Scientist: The target is a DUF4907 domain-containing protein from Flavobacterium: MTTKINNYYRCIKLYSTIAVLLLLTSSCNTKQTNAPQSTVYRAGSGFGYSISIKGKLLIKQDFIPGIEGNTAFCDSLDAVKVSNCVIDKIKHKQMPGITQQDLDSLKIKTKC

The starting binder is a nanobody, numbered sequentially along its chain: EVQLVESGGGLVQAGGSLRLSCVASGIIVSEEDMAWYRQPPGNERDWVATIIPSFTNYADSVKGRFTVSRDNAKNTLYLQMNSLEPEDTATYYCWDVDNDIWGQGTLVTVSS

A model of the two together, with the target as the first chain:
């Protein structure tokens, strides 16, 4: 803790009031405890994603969903885009399956 | 009050099959995001399978052998386990993702 609470130090050693710090520290990220989160990882010669809620795995997807075959994502950005699409569908209680139309709309590379 | 009750566990020989049931009250199983987990003796809980309306996903170790399904009339989640191996020995739990509620578990023992 390099921050000091109080104006005594403008010389590098300074900081905010304890009451303000207590209020700021109460901002625990409840969204992380309840919201789905994605992680992108290397899967074979490409990339895949997993989705977890409260640290518990819900989905593990090593291959591009919605197409035939077992083809991993060509780059990590495409995995991020598709995983975020799945997260949005889960949060809005929509069917989280990814279609060819979803892949086209997200401009996902399906041939590496 | 949400309650989940697992049943159908027992002793089975390797290569055999079992169907586990998770009977729910206080929720409508067809509308919930749900999952199966298992806890091998002396180990942490491992993800087995997830079912979201119109979507299922399986851990690699059980893919092709286990099938998750629902019976909406009985408000019950099922796990059909085929080609069981000794490594499948564990206490199996169902999990209601949105409410973060677990059942009490049902023990499956696979003998060689």
């Amino acid at each position: 803790m390099t921050t000091k609470i109080n104006n005594y130090y403008r010389c590098i050693k300074l900081y905010s009031t304890i009451a303000v710090l207590l209020l700021l520290t109460s901002s625990c990220n409840t969204k992380q405890t309840n919201a789905p989160q994605s992680t992108v990882y290397r899967a074979g010669s490409g990339f895949g994603y997993s989705i977890s809620i409260k640290g518990k795995l819900l989905i593990k997807q090593d291959f591009i969903p919605g197409i035939e075959g077992n083809t991993a994502f060509c780059d990590s950005l495409d995995a991020v885009k598709v995983s975020n699409c799945v997260i949005d569908k889960i949060k809005h209680k929509q069917m989280p399956g990814i279609t060819q139309q979803d892949l086209d709309s997200l401009k996902i590379k399906t041939k590496c | 009050e949400v309650q989940l009750v697992e049943s159908g566990g027992g002793l089975v020989q390797a290569g055999g099959s079992l169907r586990l049931s998770c009977v729910a009250s206080g929720i409508i199983v067809s509308e919930e995001d749900m999952a199966w987990y298992r806890q091998p003796p002396g180990n942490e809980r491992d993800w087995v399978a997830t079912i979201i309306p119109s979507f299922t996903n399986y851990a690699d170790s059980v893919k092709g052998r286990f099938t998750v399904s629902r019976d909406n009339a009985k408000n019950t989640l099922y796990l059909q386990m085929n080609s069981l191996e000794p490594e499948d020995t564990a206490t199996y739990y169902c999990w209601d993702v949105d409410n973060d509620i677990w059942g009490q578990g049902t023990l499956v023992t696979v003998s060689s």

Colleague: Every structure and binding effect we discuss is computed rather than measured.

Scientist: Does F55L, in the binder's CDR2, make binding weaker or stronger?

Colleague: F55 has no contacts to go on, because the starting design cannot be placed reliably on the target. Predicted binding is weaker. The mutant's placement is also uncertain, so no contact explains why.

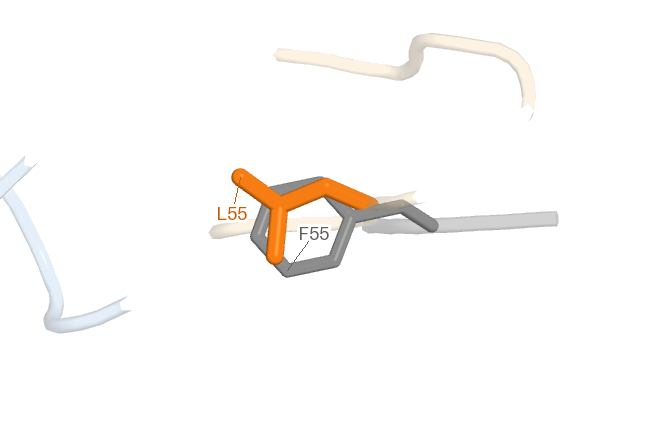
F55L, with the old binder laid onto the new pose, shows the old side chain gray and the new orange; target residues, otherwise blue, are too distant to draw. Here and below, any dashes link polar atoms that lie close in one sampled model; the text follows the consensus of the predictions, so the two can differ.

Scientist: T50N in CDR2 with D100R in CDR3: good idea or bad?

Colleague: Neither original residue has a dependable partner. Bad idea; predicted binding drops. The complex remains unsettled, and the two effects cannot be separated.

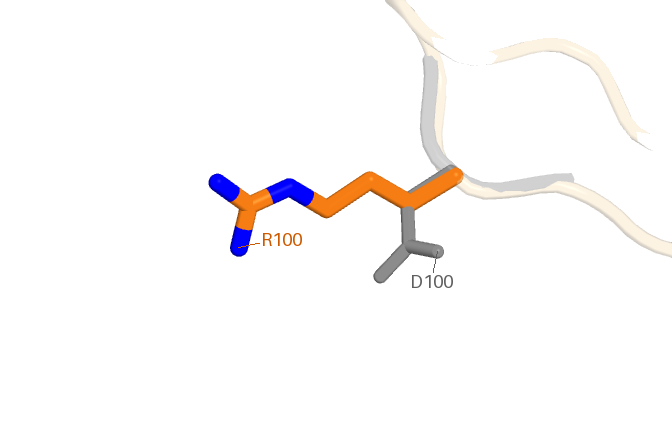
D100R, with the old binder laid onto the new pose and no target residue near enough to draw.

Scientist: Would T50S bind any differently from the starting design?

Colleague: Yes, more strongly in the prediction, so it becomes the parent for what follows. S50 rests against target L58 and hydrogen-bonds to its backbone. Serine keeps threonine's hydroxyl without the methyl, which may ease the approach to that strand in this background.

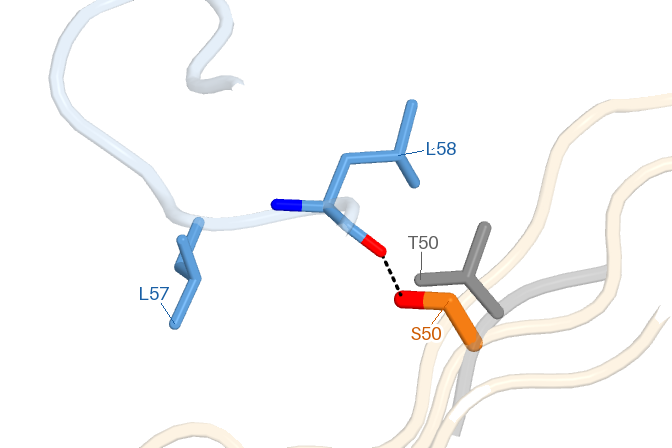
T50S beside target L57 and L58.

Scientist: What's the verdict on D100Y? In this parent, the aspartate lies against target K54.

Colleague: Very unfavourable, with much weaker predicted binding and no dependable docking. A small acid plausibly suits that lysine-bearing loop better than a bulky neutral ring.

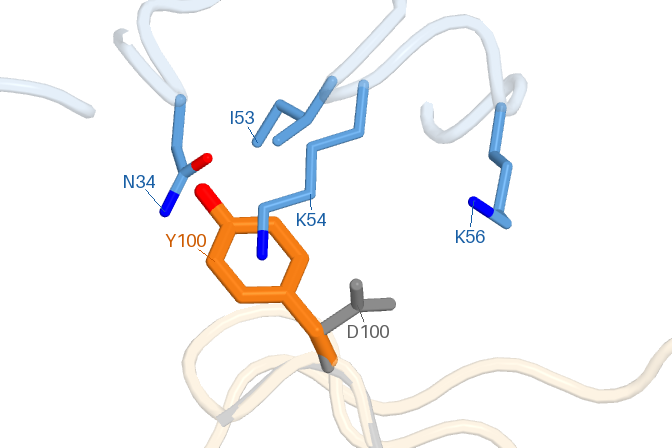
D100Y laid onto the parent's pose, with target N34, I53, K54 and K56.

Scientist: What happens with V97M, where the CDR3 valine touches target I53?

Colleague: Modelled binding gets far weaker, and the orientation becomes uncertain. Methionine is hydrophobic too, but its longer, flexible chain may fit less snugly than compact, branched valine.

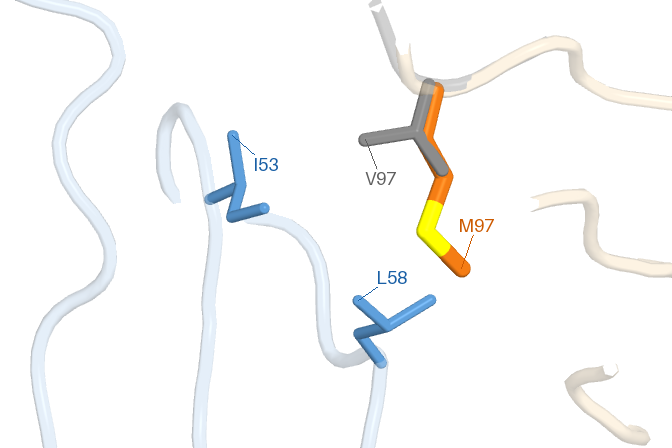
V97M laid onto the parent's pose, with target I53 and L58.

Scientist: With D100Q replacing the acid beside target K54, would the binder hold on more firmly?

Colleague: No, far less firmly by the prediction, with no clear binding position. Glutamine is longer and uncharged, so polarity alone seems insufficient.

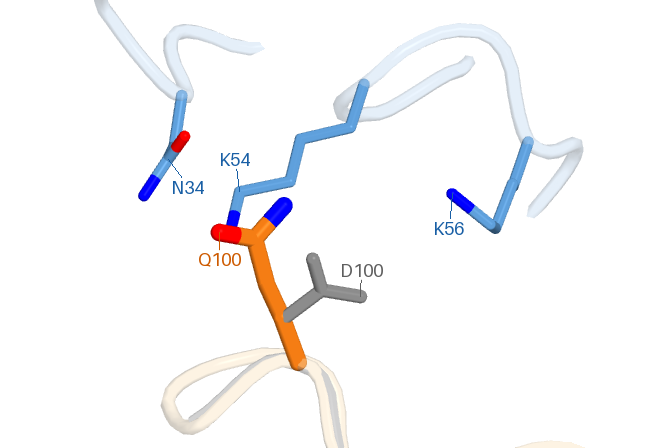
D100Q laid onto the parent's pose, with target N34, K54 and K56.

Scientist: Does N57I, in CDR2, bind better or worse than the parent?

Colleague: N57 touches target I59 and hydrogen-bonds to the backbone of target K60. The mutant is predicted to bind far worse and cannot be placed reliably. Isoleucine's side chain cannot hydrogen-bond, which probably costs an anchor on the strand.

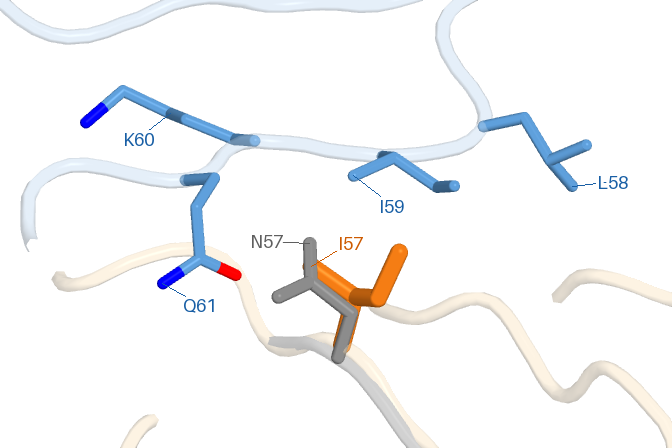
N57I laid onto the parent's pose, with target L58, I59, K60 and Q61.

Scientist: V97D, at the valine against target I53: good idea or bad?

Colleague: Bad; computed affinity falls sharply, and no convincing complex forms. Pressing a charge against a hydrophobic side chain would mean shedding water without compensation.

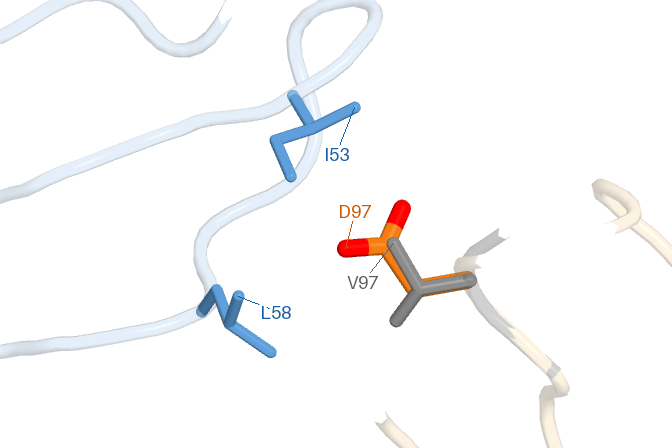
V97D laid onto the parent's pose, with target I53 and L58.

Scientist: Would I52G change binding? That CDR2 isoleucine touches target L58, I59 and P96.

Colleague: Yes, binding is expected to be much weaker, and the docking becomes unclear. Glycine removes the side chain and loosens the backbone, probably breaking a hydrophobic link between the target's strand and loop.

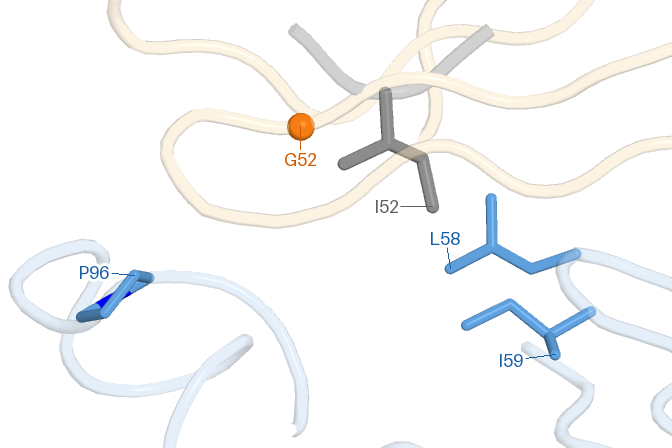
I52G with target L58, I59 and P96.

Scientist: And the verdict on D100G, again next to target K54?

Colleague: Strongly unfavourable for predicted binding, with no settled placement. Since removing the side chain hurts as enlarging it does, crowding alone is an unlikely explanation. The aspartate itself seems useful.

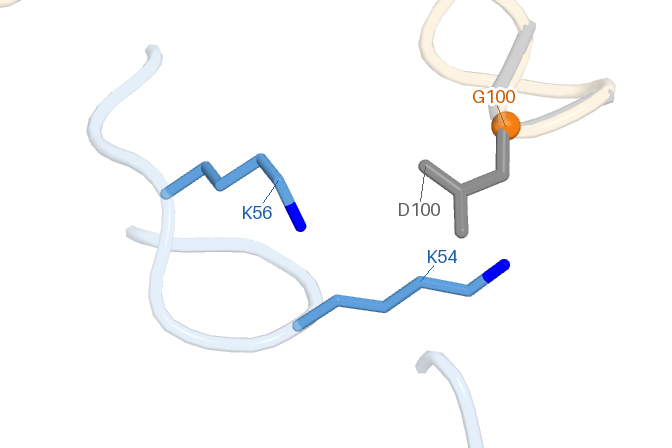
D100G laid onto the parent's pose, with target K54 and K56.

Scientist: What happens with P53F? The CDR2 proline makes no consistent contact with the target.

Colleague: Predicted binding improves greatly, and P53F joins T50S in the parent. F53 lies against the target loop of K93, Q94 and M95. Its ring probably covers the methionine and the nonpolar stems of its neighbours, and losing proline may also free CDR2 to adjust.

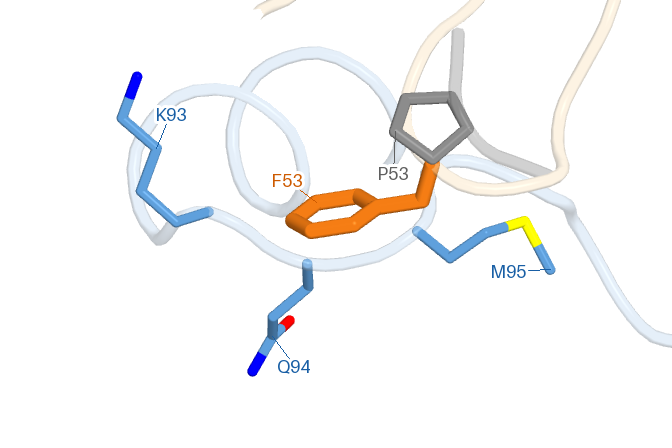
P53F with target K93, Q94 and M95.

Scientist: Would F55Y together with N57V give a firmer hold?

Colleague: F55 sits against target I59, M95, P96 and G97, while N57 still touches target I59 and bonds to the K60 backbone. The predicted hold is far looser. Y55 loses target I59, and V57 keeps it but lacks the hydrogen bond.

Elsewhere, binder I52 shifts from target I90 to I59, and binder W47 gains a hydrogen bond to the target's L58 backbone. Binder D60 trades its salt bridge with target K60 for contact with F63, and binder D98 loses its bridge to target K93. The polar losses may outweigh the gains, though neither substitution can be blamed alone.

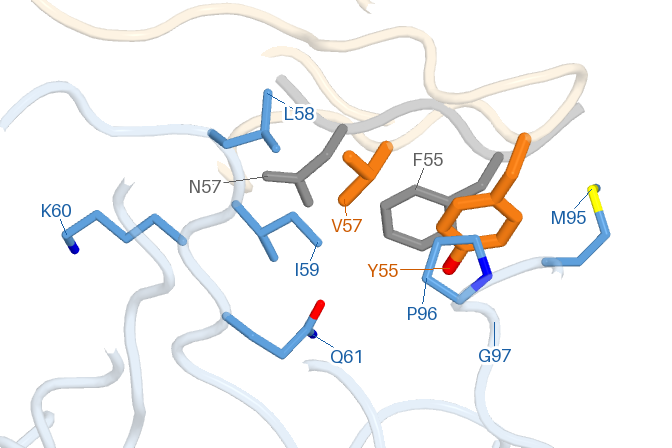
F55Y and N57V with target L58 to Q61 and M95 to G97.

Scientist: Does S54T with D100L bind more strongly or more poorly?

Colleague: S54, in CDR2, only grazes target M95, while D100 touches target K54 and now forms a salt bridge with K56. Predicted binding is much poorer. T54 remains peripheral, and L100 keeps the contact but not the bridge. Binder V97 and D98 lose their backbone hydrogen bonds to target K54, although binder Y37 gains contact with target K56. Earlier mutants make D100L the likelier cause, but S54T may contribute.

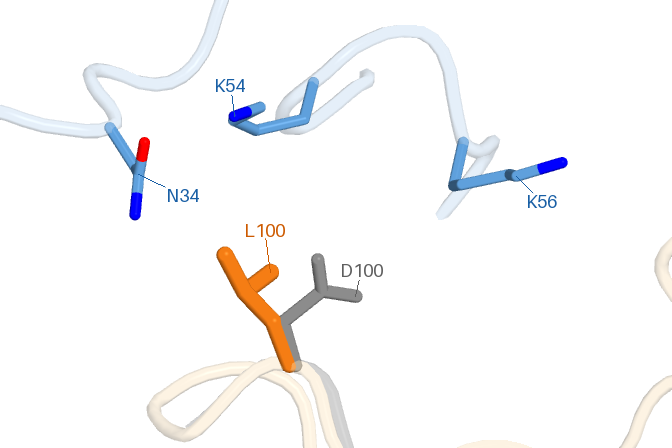
D100L with target N34, K54 and K56.

Scientist: Is I52P a good or bad idea? In this parent, the isoleucine touches target L58, P96 and the helix residue I90.

Colleague: Bad; expected binding drops steeply. P52 keeps target L58 and P96 but exchanges I90 for I59, and binder V97 loses its backbone bond to target K54. Proline's shorter reach and constrained backbone may shift how the binder sits.

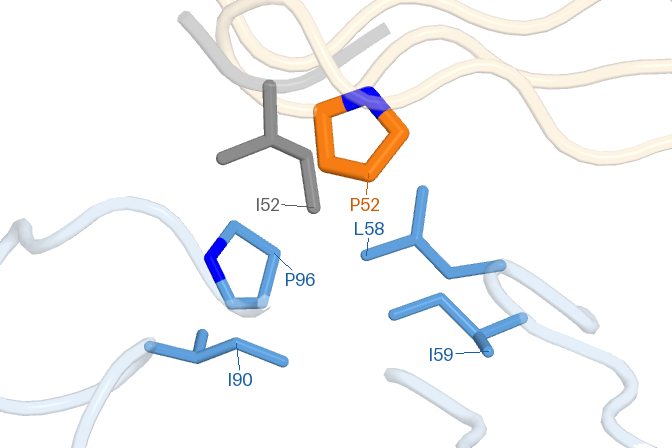
I52P with target L58, I59, I90 and P96.

Scientist: Would I52W with F55Y make a difference? Both original residues touch target P96 and the nearby strand.

Colleague: Yes, modelled binding is far weaker. W52 also exchanges target I90 for I59, Y55 keeps phenylalanine's partners, and binder V97 gains target L58. However, binder F53 loses target K93, Q94 and M95. Added bulk from either substitution may push it off that loop.

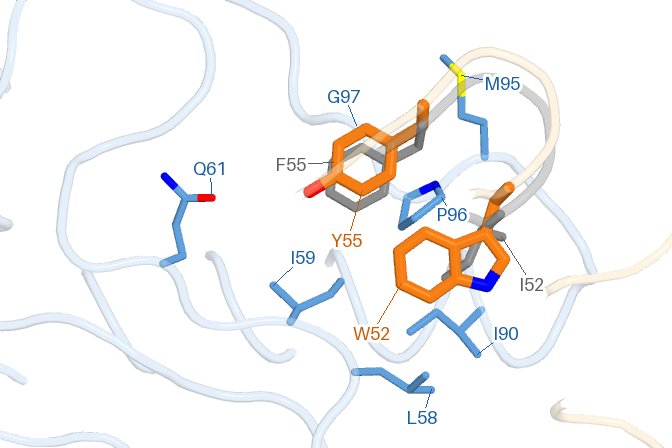
I52W and F55Y with target L58, I59, Q61, I90 and M95 to G97.

Scientist: What's the verdict on I28L with S50T?

Colleague: I28, in CDR1, has no lasting target contact, while S50 touches target L58 and bonds to its backbone. Favourable: predicted binding improves, and both are kept. L28 makes no lasting contact either, and T50 preserves serine's interactions. Binder I52 loses target L58, and binder D100 loses its bridge to target K56, so the contacts don't explain the gain. Neither substitution can take sole credit, but serine is evidently not essential.

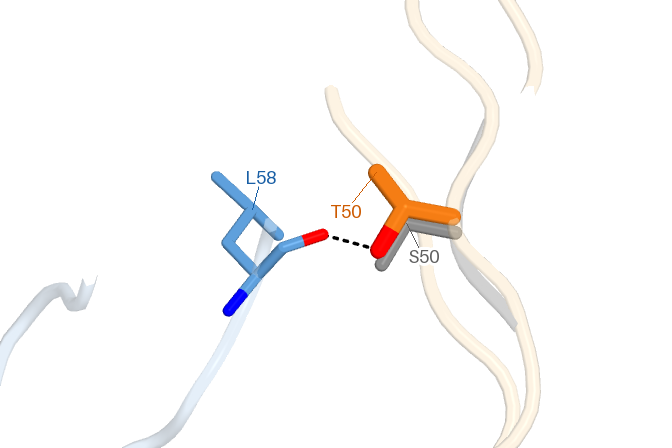
S50T beside target L58.

Scientist: Which design comes out best overall?

Colleague: The one carrying I28L and P53F, with position 50 back to threonine: EVQLVESGGGLVQAGGSLRLSCVASGILVSEEDMAWYRQPPGNERDWVATIIFSFTNYADSVKGRFTVSRDNAKNTLYLQMNSLEPEDTATYYCWDVDNDIWGQGTLVTVSS

It is predicted to bind far better than the start, with a confidently modelled interface.

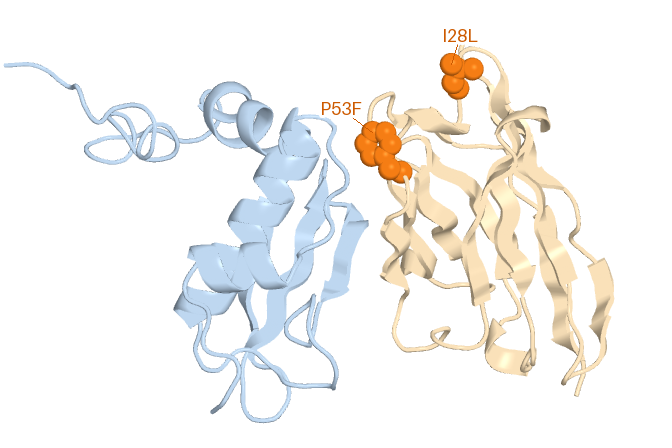
The final complex, with the target pale blue, the binder pale orange and the I28L and P53F side chains as orange spheres.

Scientist: So what does this target want from a binder?

Colleague: The predictions favour hydrophobic CDR2 side chains around target I90 and the K93 to G97 loop: branched isoleucine at 52 and phenylalanines at 53 and 55. Along the target's L57 to K60 strand, they favour hydrogen bonds to the backbone, from a small hydroxyl residue at 50, asparagine at 57 and framework Y37. Binder W47 covers that strand, and binder D60 pairs with target K60.

In CDR3, they favour compact V97 against target I53, backbone bonds to target K54, and aspartates at 98 and 100 near target K93 and K54, while binder W95 and W102 lie against target K56. They argue against replacing the acid at 100, lengthening or charging 97, making 57 hydrophobic, or putting glycine or proline at 52. Tryptophan at 52 and tyrosine at 55 also look risky, though they appear only in combinations.